The starting design is a nanobody that sits against strands and loops of the purine-binding chemotaxis protein CheW from Bacteroidia, mainly through CDR2 and CDR3. All structures and binding outcomes here are computed predictions, with no experiments behind them.

Target: MEDVQEITLLSFQIQEDTFAVNALKVDHILEVPENITPVPNAPEFIKGIINLHGNIIPVADMRIIMGKEDITSNQDNSIIVINPANNQDSRVGIMVDIVKEVIETKSSELKETVLDGKKGLIESFEGTLLINDEFIHIIDMNNLAEIIEK

Starting design: EVQLVESGGGLVQPGGSLTLSCAASGFTVSHYGMAWYRQAPGKKRELVAYISAFGFIYYMDSVKGRFTISRDNAKNSVYLQMNSLRAEDTAVYYCAKQPFYDYKVGTYTPPYWGQGTLVTVSS

Numbering is sequential along each chain and follows no antibody scheme. In CDR2, F56 nestles among target F19, T113, L115, F125 and H137, while G55 and I57 form backbone hydrogen bonds with target D116 and V114. Binder L47, Y50 and Y58 gather around target F135. In CDR3, F100, Y101 and Y103 rest on target residues including E16, Q13 and I98, respectively, and Y108 reaches target K100 and E134. Each step makes a substitution in the incumbent, the best design so far, and is judged against it.

Step 1, Q98S, shortens a CDR3 glutamine that grazes target D133. Predicted binding is about steady, and the incumbent stays. The variant's placement is uncertain, but the result suggests that the glutamine contributes little here.

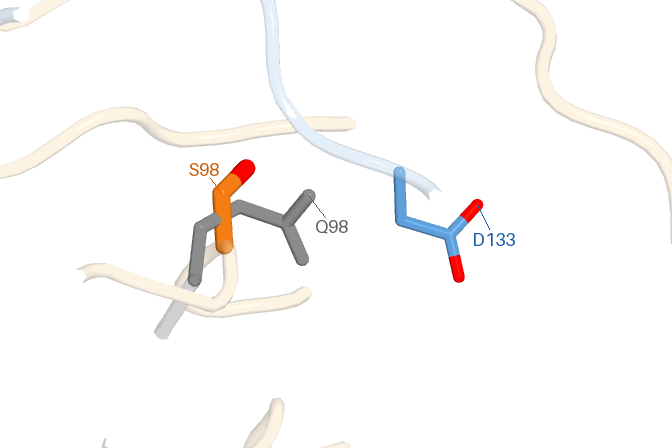
Q98S near target D133, with the old side chain in gray, the new one in orange and target residues in blue. The close-ups each come from a single predicted structure, whose polar contacts are dashed; the text follows the consensus of the predictions, so the two can differ.

Step 2, G55K, adds a side chain to the CDR2 glycine whose backbone pairs with target D116. Modelled affinity decreases relative to the incumbent. No reliable pose emerges; the loop may need the small size or backbone freedom of glycine.

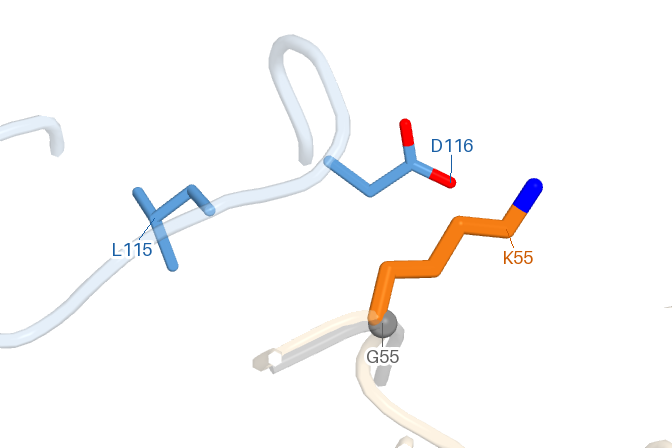
G55K beside target L115 and D116.

Step 3, F56P, replaces the ring lying among target F19, T113, L115, F125 and H137. Binding is predicted to be impaired. The new contacts are unresolved, but proline probably cannot fill this largely hydrophobic site and may distort the neighbouring backbone.

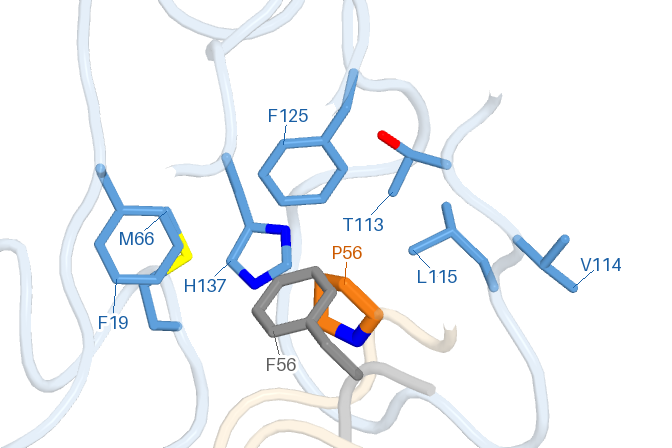
F56P among target F19, T113, L115, F125 and H137.

Step 4, K104N, changes a CDR3 lysine that has no persistent partner on the target. Computed binding is lower. The variant cannot be placed with certainty, and contacts do not explain the loss, although removing a positive charge may be unfavorable against this acidic target.

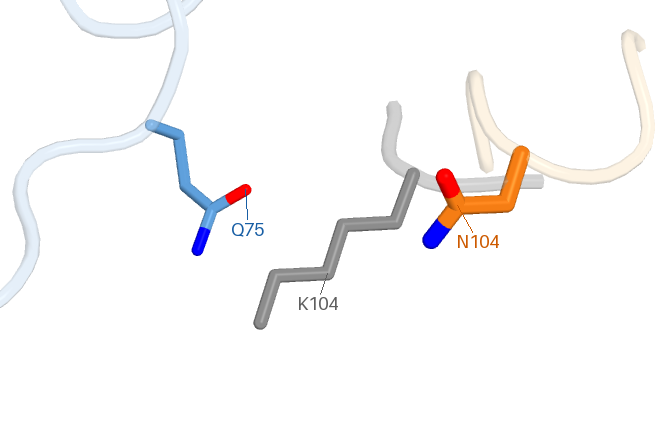
K104N with target Q75.

Step 5, I51Q, puts a polar side chain at a CDR2 position that only brushes target D116. Predicted affinity increases, and the variant becomes the incumbent. Q51 touches D116 just as lightly, but binder F54 trades its packing on target D17 and F19 for L115 and K119. The benefit may therefore be indirect, arising from how the loop settles.

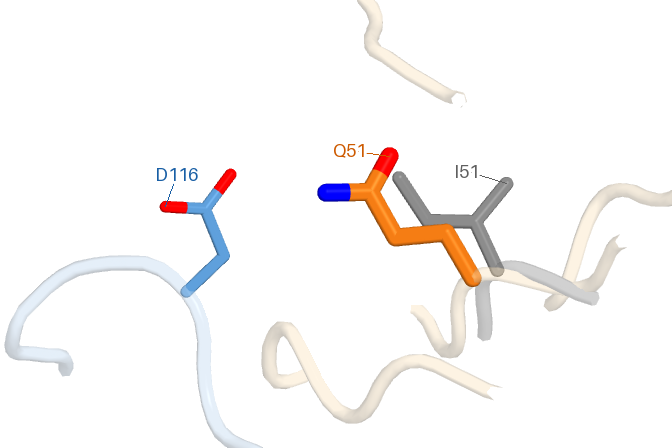
I51Q beside target D116.

Step 6, Y103F, removes the hydroxyl from a CDR3 tyrosine resting on target I98. Modelled binding is roughly preserved, and the incumbent keeps its tyrosine. F103 lies against target D97 and I98, suggesting that the ring is sufficient in this background.

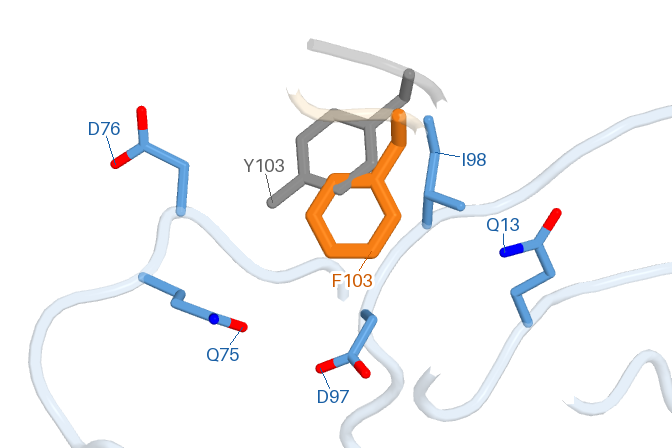
Y103F with target Q13, Q75, D76, D97 and I98.

Step 7, Y108N, replaces the CDR3 tyrosine that hydrogen-bonds to target K100 and E134 and leans on the latter. Expected binding is much lower. No dependable pose is available, but asparagine is probably too short to reach the same partners and lacks the ring's packing surface.

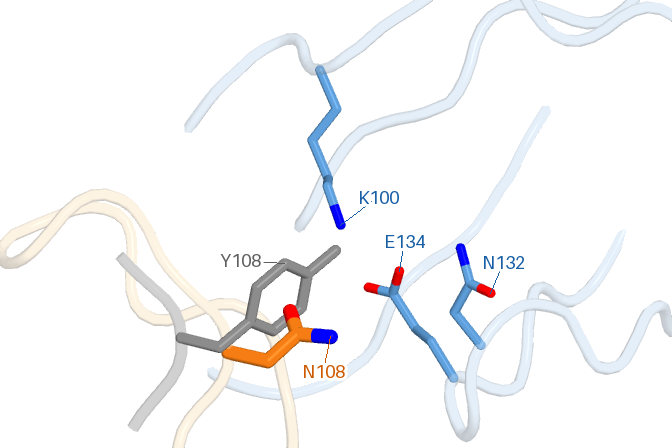
Y108N with target K100, N132 and E134.

Step 8, F56T, puts a small, branched residue in place of the ring contacting target F19, T113, L115, F125 and H137. Computed affinity decreases sharply. The threonine's contacts are uncertain. Since both proline and threonine fare worse, loss of the large hydrophobic ring is a likelier common cause than backbone strain.

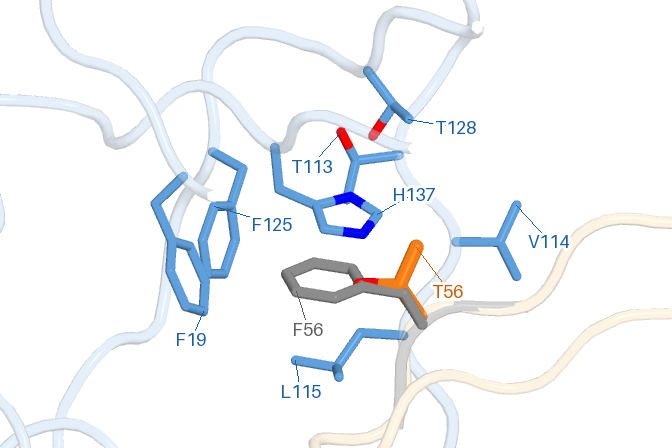
F56T laid onto the incumbent's pose, among target F19, T113, L115, F125 and H137.

Step 9, S52V, enlarges a CDR2 serine in marginal contact with target D17 and H137. Predicted binding is severely impaired. The variant has no well-defined placement; valine may crowd the loop, or the serine hydroxyl may be needed to maintain its shape.

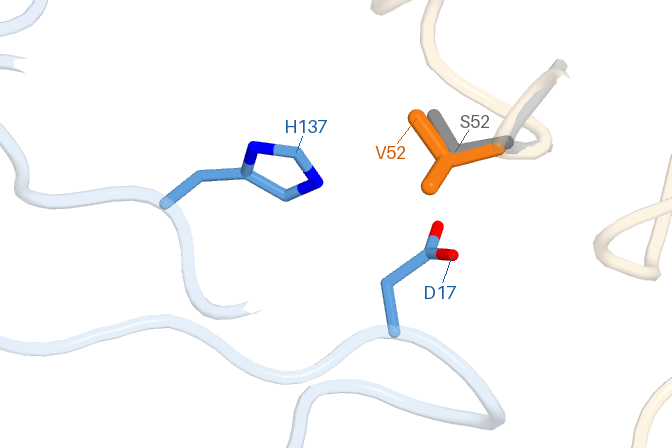
S52V laid onto the incumbent's pose, near target D17 and H137.

Step 10 repeats Q98S, now alongside Q51, with the glutamine still grazing target D133. Modelled binding is higher, and the substitution joins I51Q in the incumbent. S98 makes no lasting target contact, but binder Y58 gains packing on target L130, and binder Y103 on target E16. The contrast with step 1 suggests an indirect effect that depends on the residue at binder position 51.

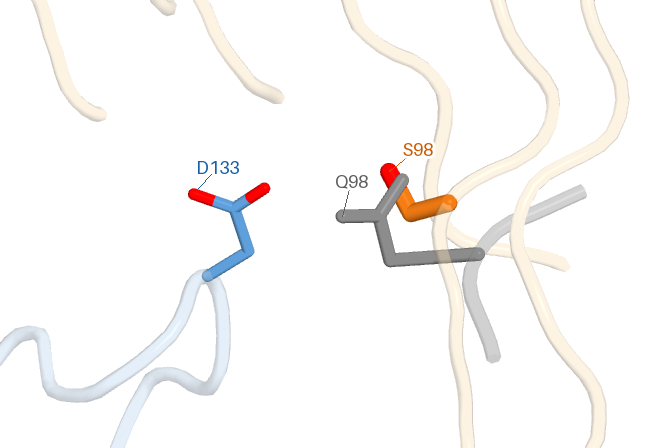
Q98S with target D133.

Step 11, A53R, introduces a long cationic side chain at a CDR2 position with no regular target contact. Predicted affinity decreases greatly. R53 nevertheless hydrogen-bonds to target Q15 and forms a salt bridge with target E16. Meanwhile, binder Y101 loses its backbone hydrogen bond to target Q13, and binder Y103 leaves E16. The arginine may compete with CDR3 for this patch, at a cost its own contacts do not repay.

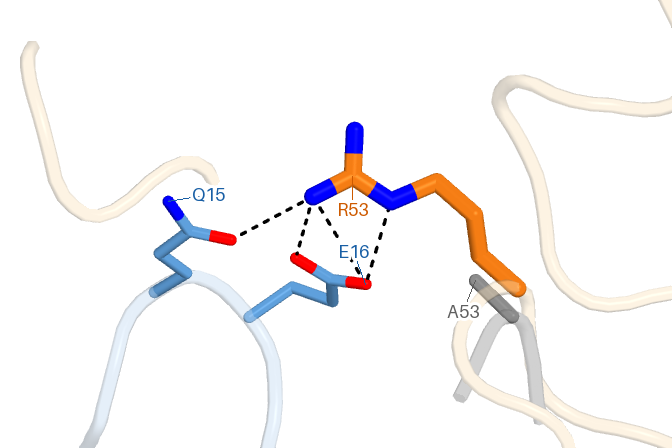
A53R beside target Q15 and E16.

Step 12 repeats K104N in an incumbent whose lysine now forms a salt bridge with target D70. Computed binding is strongly impaired. N104 merely skims target N74, the bond from binder Y101 to target Q13 disappears, and binder Y103 loses target D97. Both tests are consistent with a useful positive charge, and the salt bridge may explain the larger penalty here.

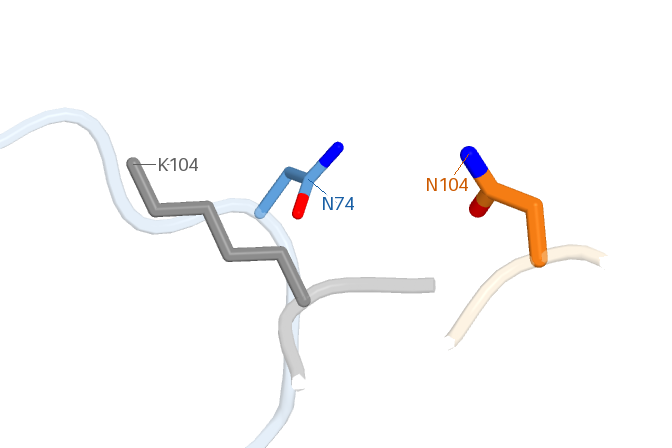
K104N near target N74, with the old binder laid onto the new pose.

Step 13, Y103D, replaces a ring that now lies against target Q15, E16, D97 and I98. Predicted binding is far lower. The pose is unresolved, but aspartate presumably sacrifices the packing that phenylalanine retains and brings a negative charge close to the acidic E16 and D97.

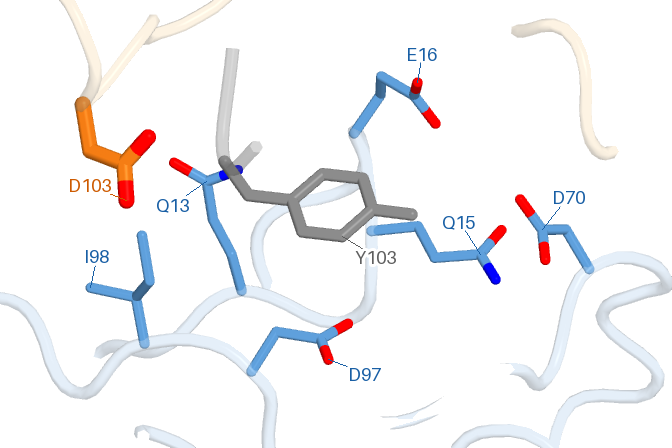
Y103D laid onto the incumbent's pose, with target Q15, E16, D70, D97 and I98.

Step 14, P99R, exchanges a CDR3 proline that lightly touches target D133. Modelled affinity increases, and the substitution is carried forward with I51Q and Q98S. R99 only brushes target E134, but binder Y103 gains a hydrogen bond to target D70, and binder Y108 recovers one to target K100. Y103 also gives up target E16 and D97, and binder Y101 loses its bond to target Q13. Removing proline may let CDR3 rearrange, while arginine plausibly suits the acidic surroundings.

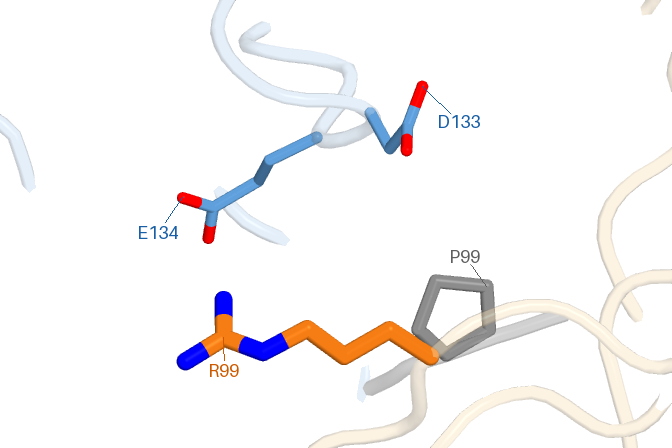
P99R near target D133 and E134.

Step 15, G55L, places a hydrophobic side chain on the glycine paired with the backbone of target D116. Binding is expected to be heavily impaired. L55 keeps that bond and lies against target L115 and K119, but binder F54 loses its packing on L115 and its backbone bond to K119. Binder Y37 also loses a hydrogen bond to target D133. Leucine appears to displace its neighbour, and similar crowding could explain the lysine result.

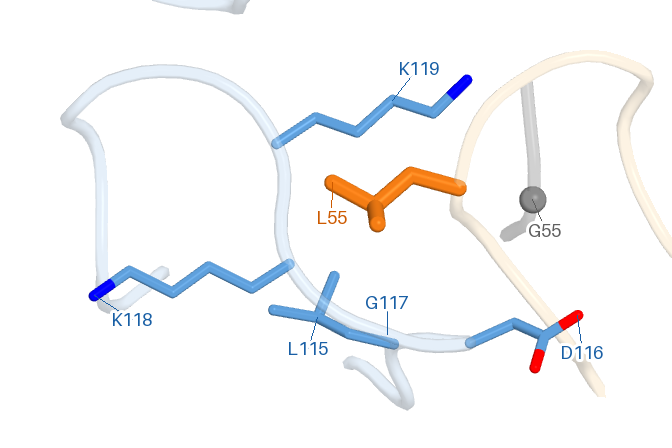
G55L beside target L115, D116, G117, K118 and K119.

Step 16, S52A, removes the hydroxyl from the serine, which now grazes only target D17. Computed binding is lower. A52 keeps that faint contact, but the pose shifts: binder F54 moves onto target D17, F19 and F125, losing its packing on K68 and its bond to K119, and binder Y37 no longer bonds to target D133. Alanine and valine both lack the hydroxyl, which suggests that it helps organize CDR2.

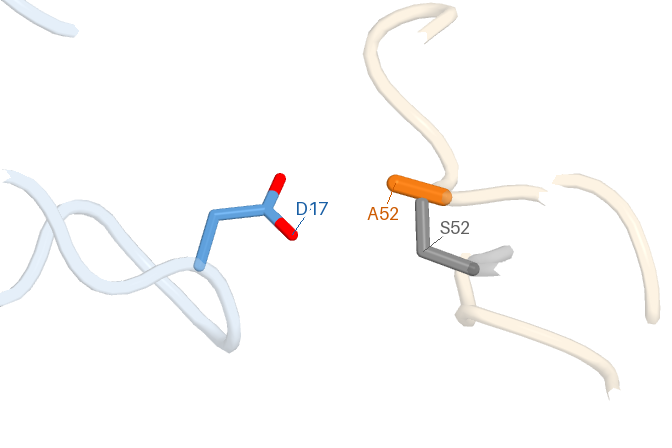
S52A beside target D17.

The best design overall is the incumbent from step 14, carrying I51Q, Q98S and P99R. Its predicted binding is far better than that of the start, and its modelled interface is well defined.

Final design: EVQLVESGGGLVQPGGSLTLSCAASGFTVSHYGMAWYRQAPGKKRELVAYQSAFGFIYYMDSVKGRFTISRDNAKNSVYLQMNSLRAEDTAVYYCAKSRFYDYKVGTYTPPYWGQGTLVTVSS

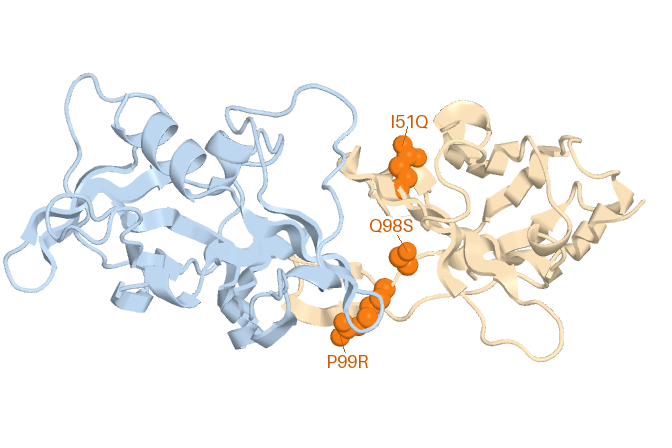
The whole final complex, with the target in pale blue, the binder in pale orange and the side chains changed by I51Q, Q98S and P99R as orange spheres.

Against this target, the predictions favor a large hydrophobic ring at binder position 56, seated among target F19, L115, F125 and H137. Beside it, G55 and I57 pair with the target backbone, and F54 lies against target K68, L115 and K119. Glycine at 55 and serine at 52 appear to support this arrangement. Binder L47, Y50 and Y58 cover target F135, and Y37 bonds to target D133, although these positions, like 54 and 57, are untested.

In CDR3, the predictions favor an aromatic ring at 103, lysine at 104 facing target D70, and tyrosine at 108 reaching target K100. They also favor the combination of Q51, S98 and R99, which hardly contact the target and probably act through loop shape or charge. They disfavor bulky side chains at 55, arginine at 53, aspartate at 103, and loss of the hydroxyl at 52, the charge at 104 or the rings at 56 and 108. New contacts alone do not ensure better predicted binding, particularly when they displace those of other binder residues.